A nanobody against a Citrobacter DUF1883 protein

Our target is a DUF1883 domain-containing protein from Citrobacter, or possibly one domain of it: MSHIHSREHMDDGNVVTVQCSHQINVLLMDDSNYSSYKRGGRCTYYGGFYERFPANIAVPHSGFWNVVLALPAGHRANIRYSINVI

Our binder is a nanobody of 119 residues, which starts out as: QVKLQESGGGLVQPGESLTLSCAVSVRLFTISILGWYRQAPGKQREMVASINIFGVTNYLDSVKGRFTVSRDNTKNTVKLQMNSLKPEDTAIYYCNAVRNRGPKNYDYWGQGTQVTVSS

A model of the two together, with the target as the first chain:
Amino acid sequence: MSHIHSREHMDDGNVVTVQCSHQINVLLMDDSNYSSYKRGGRCTYYGGFYERFPANIAVPHSGFWNVVLALPAGHRANIRYSINVI
Amino acid sequence: QVKLQESGGGLVQPGESLTLSCAVSVRLFTISILGWYRQAPGKQREMVASINIFGVTNYLDSVKGRFTVSRDNTKNTVKLQMNSLKPEDTAIYYCNAVRNRGPKNYDYWGQGTQVTVSS
């Protein structure tokens, strides 16, 4: 199972900005939803599949958030990326 | 909107195998969870197998080791390989897709395909 994961504290009003060399799922989720996601369970997240960048996702409320960049299952690639919170 | 179309159901003898297939009208990369549910007469619909965008699978305990869910992103199809079928597996099988939009999940369902395992 291969994905890029970054966990950071973010404030209401922040925006997660992602640049990436590949079309990819860019997801933003809280800790409990990230745990469910890893187990293959139902969860909620913001974002989705992006074909063009930057991908911008508004932070819904203050707290710790998990940013996930995920290639489709079974794919591997050498990905160049950046994740910024502004 | 996601359209789902199942195929591959039928009547089989105990111990035989079937492969169910589900054609999905959108790219599978945009779907959070793909899965198979079943409903036997007088029973609640139950999850049988699921696969998420990472490829993590979950199975109903009674089908583990006999059923395998898989996806083909290039053909936009989800399959359920059902081996060692038992009369208890008799049900209508439904393909399911979960699409996530922020704080909401949206479920899409196929029309179902009948699987009957004779006793």
């Amino acid at each position: 199972m291969s994905h890029i994961h970054s966990r950071e504290h973010m404030d209401d009003g922040n925006v997660v900005t992602v640049q990436c060399s590949h079309q990819i799922n860019v997801l933003l989720m809280d800790d409990s939803n990230y745990s469910s996601y890893k187990r293959g369970g139902r969860c909620t997240y913001y974002g989705g599949f992006y074909e063009r960048f930057p991908a911008n996702i508004a932070v819904p409320h203050s707290g710790f958030w998990n940013v996930v960049l995920a290639l489709p299952a079974g794919h591997r690639a050498n990905i160049r990326y950046s994740i910024n919170v502004i | 909107q996601v359209k789902l179309q199942e195929s591959g159901g039928g009547l089989v003898q105990p111990g035989e195998s079937l492969t169910l297939s589900c054609a999905v009208s959108v790219r599978l990369f945009t779907i959070s969870i793909l899965g198979w549910y079943r409903q036997a007469p007088g029973k609640q619909r139950e999850m049988v197998a699921s696969i998420n965008i990472f490829g993590v699978t979950n199975y109903l305990d009674s089908v583990k080791g006999r059923f395998t869910v898989s996806r083909d992103n290039t053909k936009n199809t989800v399959k359920l390989q059902m081996n060692s079928l038992k009369p208890e597996d008799t049900a209508i099988y439904y393909c399911n897709a979960v699409r996530n939009r922020g704080p909401k999940n949206y479920d899409y369902w196929g029309q179902g395909t009948q699987v009957t395992v004779s006793s």

We number each chain sequentially, without an antibody numbering scheme. The site on the target runs from the helical Y37, K38 and R39 into a loop spanning G40 to Y46, and takes in nearby strand residues, including H3, N25, F49 and A70. The nanobody meets it mainly with its three binding loops, CDR1, CDR2 and CDR3. Every structure and binding effect here is inferred by computation, not observed in an experiment.

Each candidate is built on the best design so far, the current lead, and compared with it. Mutations are always in the nanobody.

We begin in CDR2 with F54I. The phenylalanine lies against the target's M1, H3, Y37, V68 and A70. So here's the deal with this variant: it is predicted to bind better. Isoleucine keeps H3, Y37 and A70 and gives up the other two. Touching fewer residues doesn't explain a gain, though a compact hydrophobic group may sit more comfortably than a ring. We carry F54I forward.

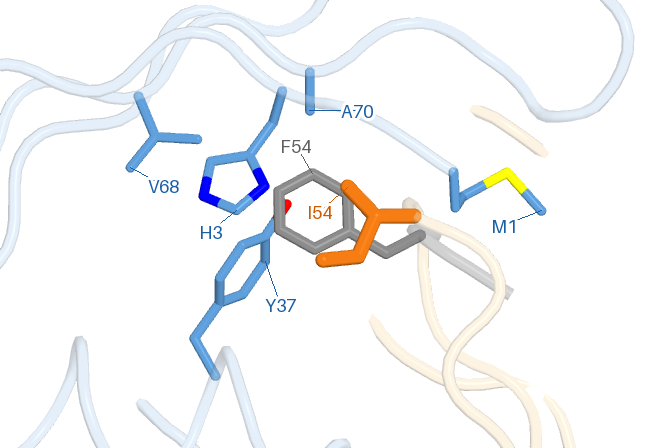
F54I with the target's M1, H3, Y37, V68 and A70; in the close-ups, the old side chain is gray, the new one orange and the target blue. Throughout, dashed lines are the polar contacts of just the one model drawn; the description keeps to bonds found in a majority of the models.

Now S32K, in CDR1, where a small serine rests against the target's Y45. The predicted affinity, set against the current lead, comes out far behind. The model can't settle on a bound arrangement, so we have no new contacts to read. A long, positive side chain may be unwelcome so near the target's R42. Serine stays.

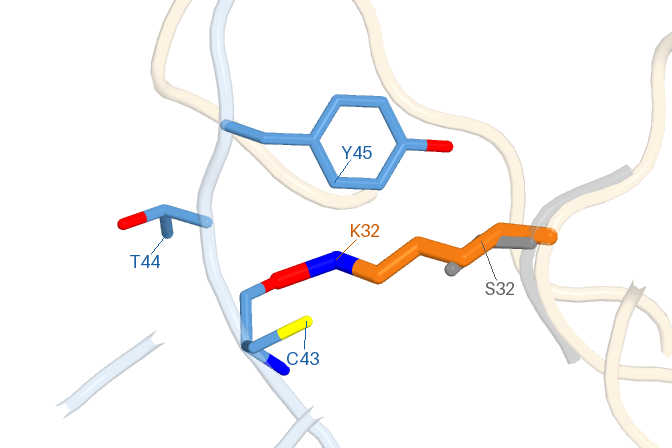
S32K with the target's C43, T44 and Y45.

The next candidate combines F29G, I53W and N100M, one in each loop. F29 touches the target's F49 and P72, and its backbone hydrogen-bonds to N25. I53 leans on that same N25, while N100 hydrogen-bonds to the backbone of the target's C43 and Y45 and touches T44 and Y45. Of the two designs, the better predicted binder is the current lead, by far. No reliable complex emerges. Lost packing at 29, crowding at 53 and lost hydrogen bonds at 100 are all possible causes, and we can't separate them. All three mutations are dropped.

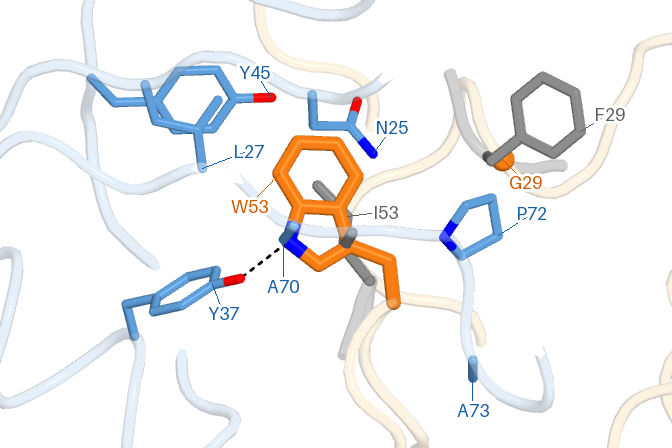
I53W and F29G with target residues including N25, Y37, Y45 and P72.

With S32R we return to the serine beside the target's Y45. This candidate is predicted to be a much weaker hit than the current lead. As with lysine, there is no trustworthy placement on the target. That strengthens the suspicion that long, positive side chains don't suit this spot, and we keep serine.

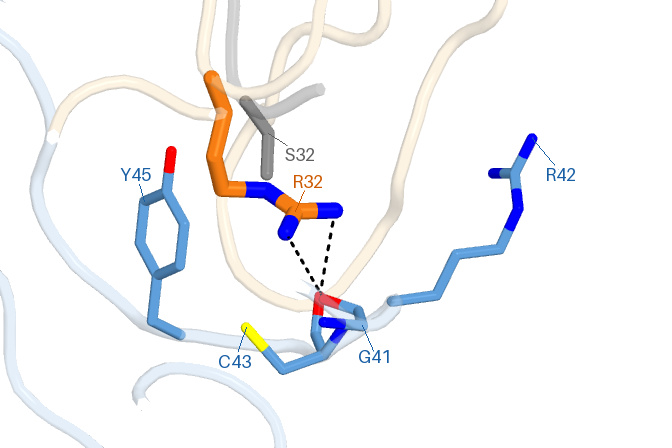
S32R with the target's G41, R42, C43 and Y45.

Over in CDR3, we have N105L. The asparagine makes a hydrogen bond to the backbone of the target's C43. If we make this mutation, the nanobody is expected to bind better. Leucine can't make that bond, and the nanobody's N100 also loses its bond to the target's Y45 backbone. But leucine lies along the target's R42, C43 and T44, and covering that stretch is probably worth more than bonds that must compete with water. N105L joins the current lead.

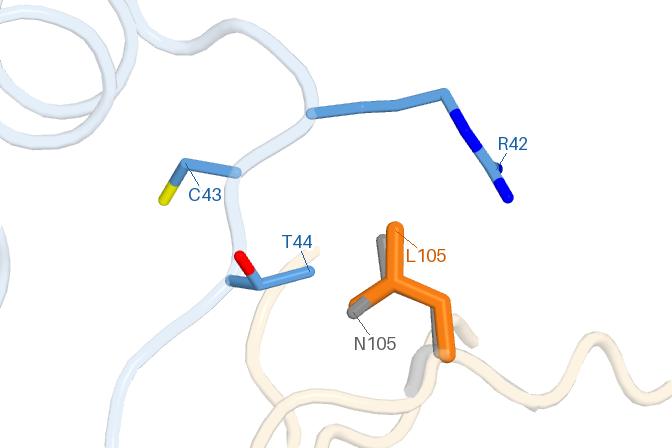
N105L with the target's R42, C43 and T44.

S32I puts a branched hydrophobic residue where serine touches the target's Y45. Here's the deal this time: the variant is predicted to bind worse. Isoleucine still touches Y45, and the nanobody's I53 picks up the target's Y37, but N100 loses its bond to the target's C43 backbone. Branching close to the backbone may be awkward here. The current lead stands.

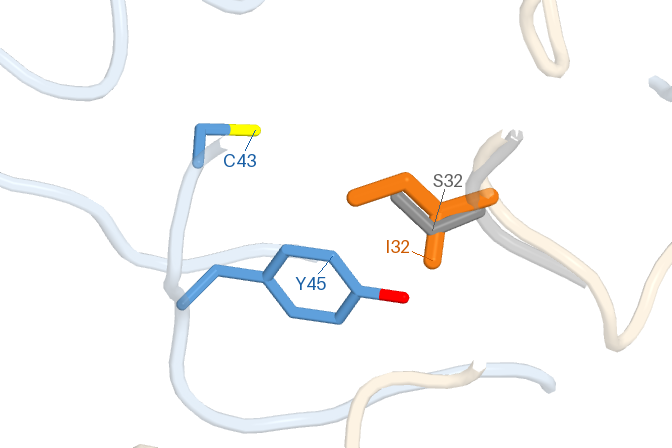
S32I with the target's C43 and Y45.

What about its isomer, with S32L replacing that same serine against the target's Y45? The computed affinity comes out about even with the current lead. Leucine reaches the target's Y37 and C43 as well as Y45, while the nanobody's N100 swaps its backbone partner from C43 to Y45. So there seems to be room for a larger neutral side chain of suitable shape, but no reward for it. We stay with serine.

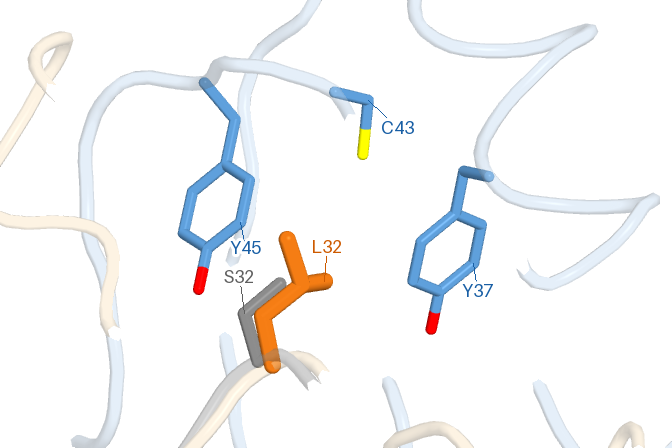
S32L with the target's Y37, C43 and Y45.

Next is D107Y in CDR3, where the aspartate forms a salt bridge with the target's R42. Between this variant and the current lead, the prediction strongly favors the lead. Tyrosine still rests against R42, but the charge pairing is gone, and the nanobody's L105 loses touch with the target's R42 and C43. The aspartate probably both attracts the arginine and holds it where leucine can reach it. We keep D107.

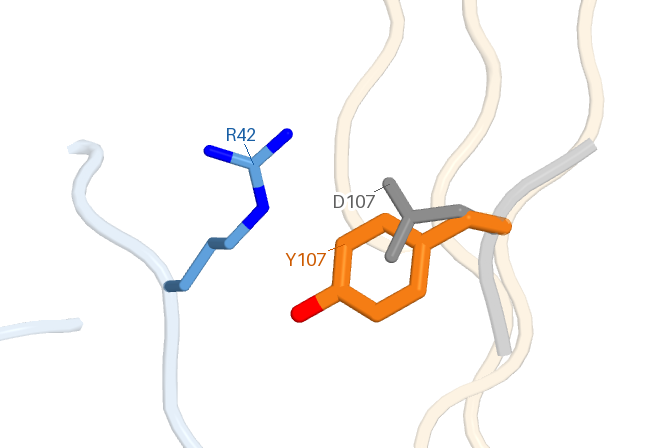
D107Y with the target's R42.

L105G removes the side chain that covers the target's R42, C43 and T44. The result is predicted to be a weaker hit than the current lead. Glycine makes no lasting contact with the target, which supports the idea that leucine's packing is useful. Leucine stays.

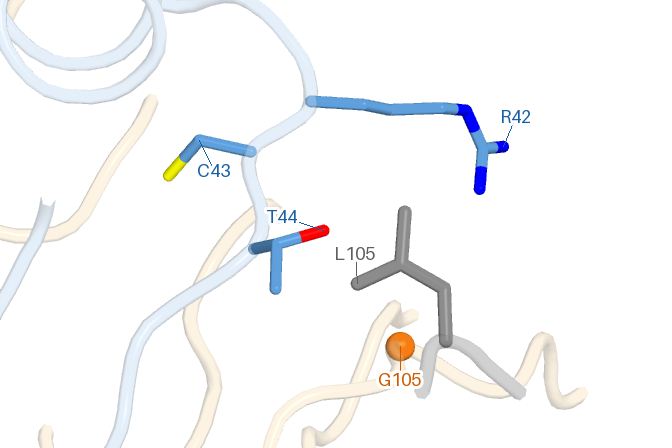
L105G with the target's R42, C43 and T44.

L105F instead enlarges the side chain lying on those three target residues. Make this mutation, and the nanobody is expected to bind far worse. Phenylalanine touches the very same residues, so the contacts don't explain the drop. Perhaps a flat, rigid ring fits this surface poorly. Again we keep leucine.

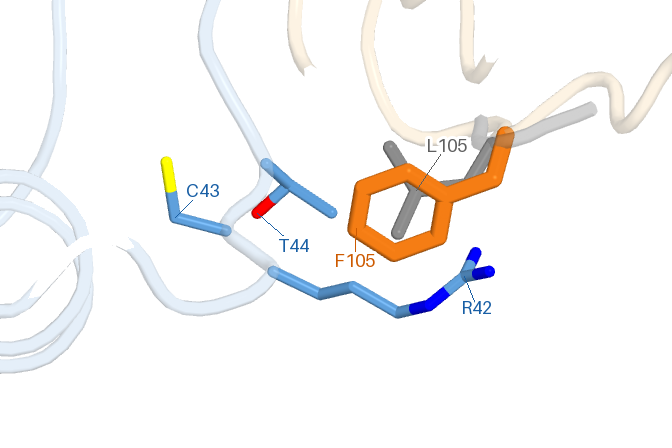
L105F with the target's R42, C43 and T44.

Now we take F29L, G55D and N100A together. F29 touches the target's F49 and P72 and bonds through its backbone to N25. G55, in CDR2, has no steady partner. N100 touches the target's Y45 and bonds to the C43 backbone. The story with this variant is that it is predicted to bind better. L29 keeps N25 and F49 but lets go of P72, and D55 has no steady partner either. A100 keeps Y45 and gives up the hydrogen bond, while the nanobody's G102 regains a backbone-to-backbone bond with Y45 that the starting design had. A smaller residue at 100 may let CDR3 settle closer, but we can't credit any one mutation. All three go into the current lead.

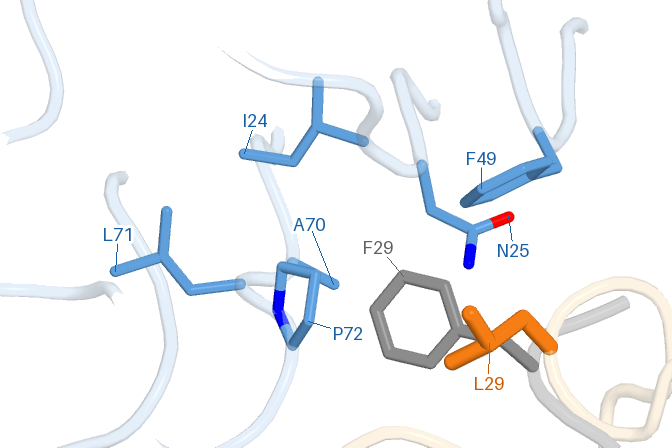
F29L with target residues including N25, F49 and P72.

N52H changes a CDR2 asparagine that hydrogen-bonds to the backbone of the target's Y37 and sits against G40. Its predicted affinity falls far behind the current lead's. Histidine touches both residues but loses the bond. Two more hydrogen bonds go, from the nanobody's L29 to the target's N25 and from its N58 to the target's R39 backbone. New contacts appear, from D55 to the target's A73 and from A100 and G102 to its T44, which suggests that the ring nudges the whole nanobody out of position. Asparagine stays.

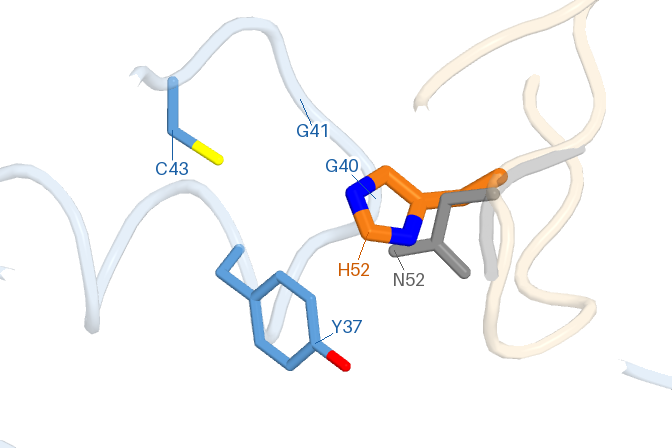
N52H with the target's Y37, G40, G41 and C43.

Another candidate brings L29Y, V56A and G102S. L29 holds the target's N25 and F49, V56 in CDR2 covers its R39 and G40, and G102 makes the backbone bond with Y45. Of the two, the current lead is by far the better predicted binder. Y29 keeps its partners and adds the target's P72, but A56 only grazes K38, R39 and G40. S102 touches the target's T44, Y45 and Y46, and its backbone bonds to T44 instead of Y45. The nanobody's R27 also loses the target's F49, and its P103 loses Y46. Any of the three mutations could be responsible, and we keep none.

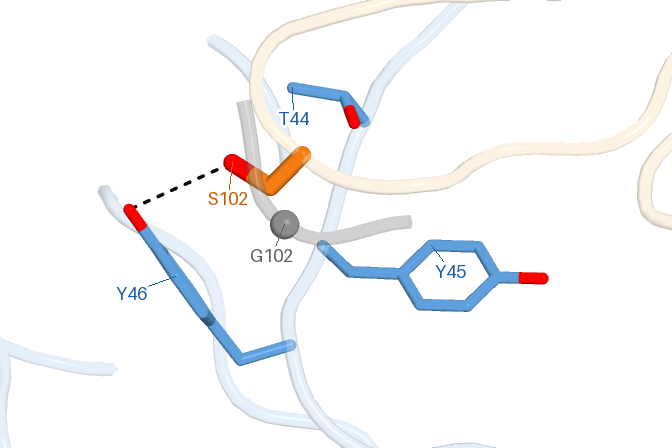
G102S with the target's T44, Y45 and Y46.

D107H revisits the aspartate paired with the target's R42. This one is modelled as a much weaker hit than the current lead. Histidine hardly reaches the arginine and, like tyrosine, offers it no negative charge. The salt bridge looks important, and D107 remains.

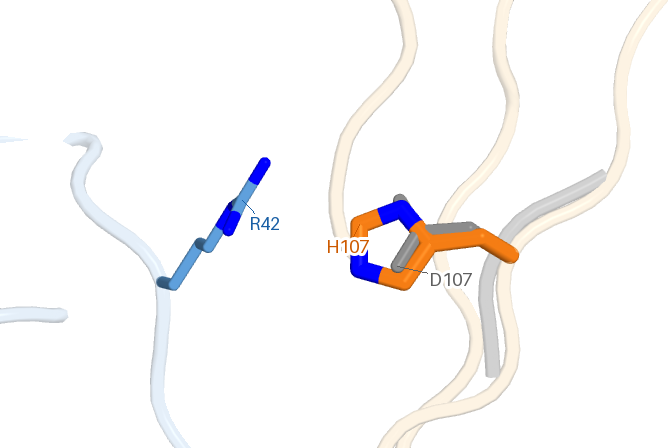
D107H with the target's R42.

G102D changes only the CDR3 glycine whose backbone bonds to that of the target's Y45. With this mutation, the nanobody is expected to bind worse. Aspartate touches the target's Y46, but the backbone bond disappears, and so does the contact between the nanobody's P103 and Y46. A side chain here probably disrupts the close approach of the two backbones. We keep glycine.

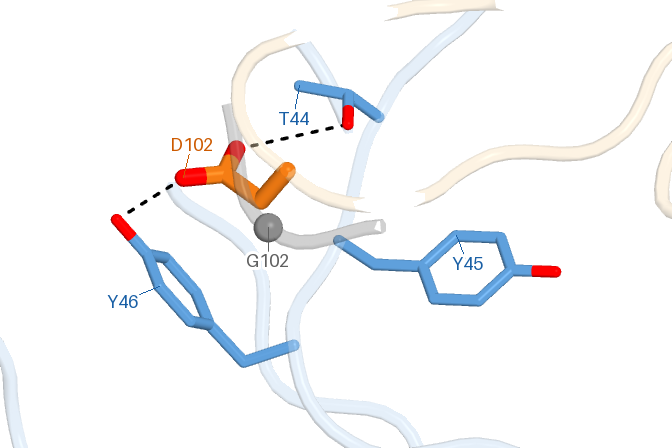
G102D with the target's T44, Y45 and Y46.

Close by is K104R, at a lysine that only brushes the target's T44. Here's how it goes: the variant is predicted to bind about the same. Arginine keeps the charge and brushes T44 just as lightly, as we might expect at the edge of an interface. The current lead is unchanged.

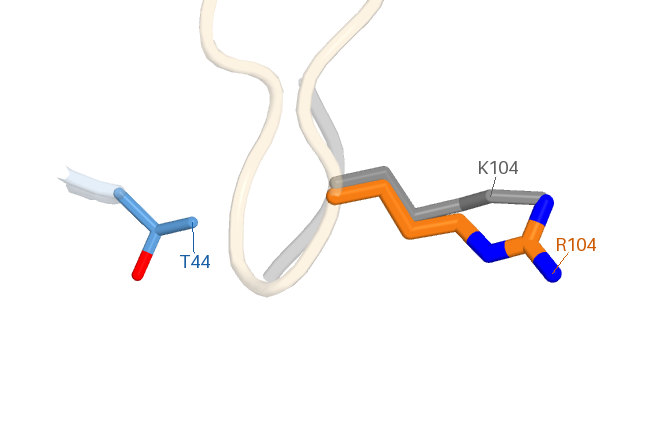
K104R with the target's T44.

G102V offers a hydrophobic replacement for the glycine bonded to the target's Y45. Against the current lead, its computed affinity comes out behind. Valine touches the target's T44, Y45 and Y46, yet we again lose the backbone bond and the hold of the nanobody's P103 on Y46. Serine, aspartate and valine all show these losses, so the trouble is probably having a side chain at all. Glycine stays.

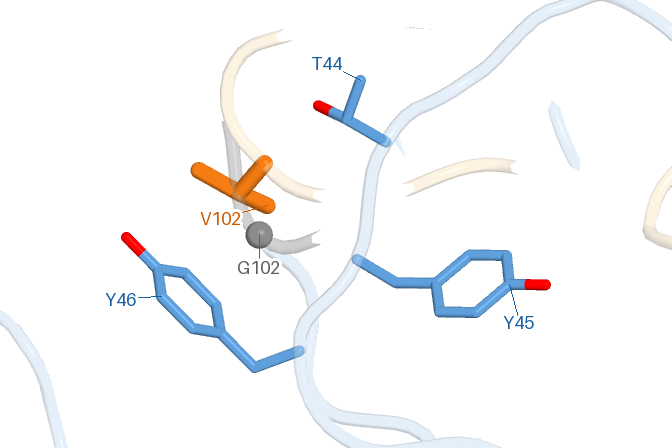
G102V with the target's T44, Y45 and Y46.

We come back to S32I, now with alanine at 100 in the nanobody and serine still against the target's Y45. The better predicted binder of the two is the current lead. Isoleucine now reaches the target's Y37, C43 and Y45, as leucine did, and the nanobody's I53 gains Y37. These added contacts don't explain the decline. There is no N100 hydrogen bond to lose this time, so isoleucine's shape is the likelier common cause. We keep serine.

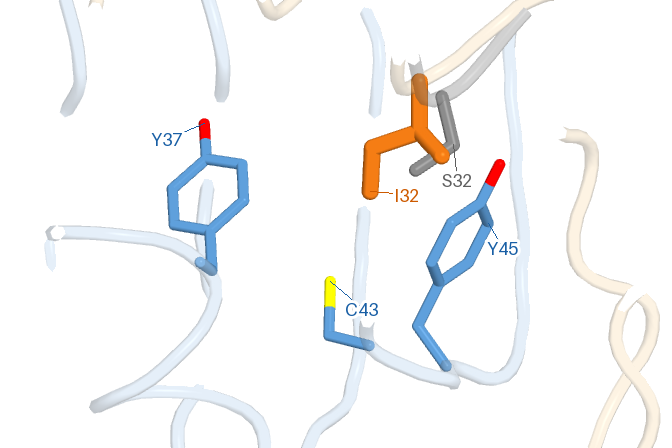
S32I with the target's Y37, C43 and Y45.

I54M changes the CDR2 isoleucine, which in the current lead touches the target's S2, H3 and Y37. It is predicted to be a comparable hit. Methionine keeps H3 and Y37 and trades S2 for M1, so this patch seems to accept either nonaromatic hydrophobic side chain. Isoleucine stays.

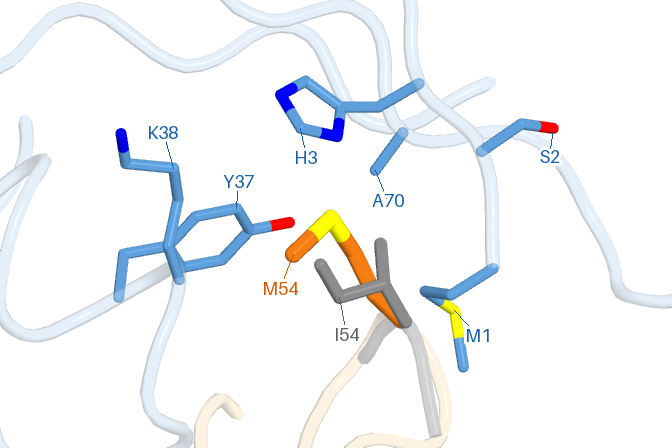
I54M with target residues including M1, S2, H3 and Y37.

Our best design therefore carries F29L, F54I, G55D, N100A and N105L. It has a confidently modelled interface and is predicted to bind far better than the starting nanobody.

Its sequence is: QVKLQESGGGLVQPGESLTLSCAVSVRLLTISILGWYRQAPGKQREMVASINIIDVTNYLDSVKGRFTVSRDNTKNTVKLQMNSLKPEDTAIYYCNAVRARGPKLYDYWGQGTQVTVSS

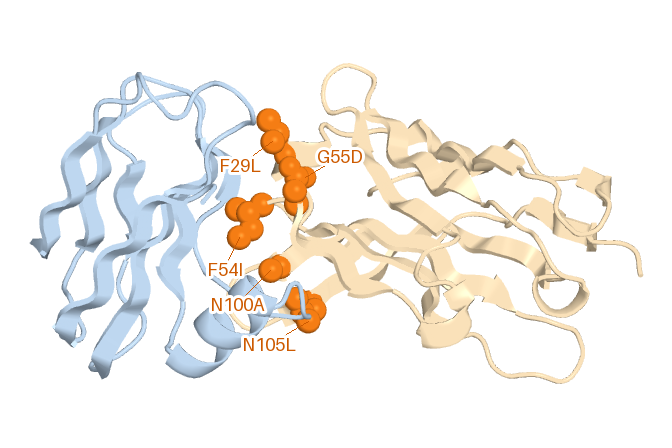
The whole final complex, with the target pale blue, the nanobody pale orange and the side chains that differ from the start as orange spheres.

So what does this target want? The predictions favor a close fit to its stretch from Y37 to Y46. In the nanobody, that means aspartate at 107 to pair with the target's R42, leucine at 105 to lie along R42 and T44, and glycine at 102 to meet the Y45 backbone. They favor asparagine at 52 for its bond to the target's Y37 backbone, and isoleucine or methionine at 54 against H3 and Y37. At 32, serine is enough and leucine is tolerated, while 104 takes lysine or arginine.

Leucine at 29, aspartate at 55 and alanine at 100 are favored only as a set. The nanobody's R27 pairs with the target's E51, and its N58 bonds to the R39 backbone, though neither position was varied.

The predictions argue against lysine, arginine or isoleucine at 32, against the side chains tried at 102, against glycine at 105, and against the aromatic rings tried at 52, 54, 105 and 107. Across this site, they favor modest side chains that preserve the R42 salt bridge and the close fit to the target's backbone over bulkier ones that simply touch more residues.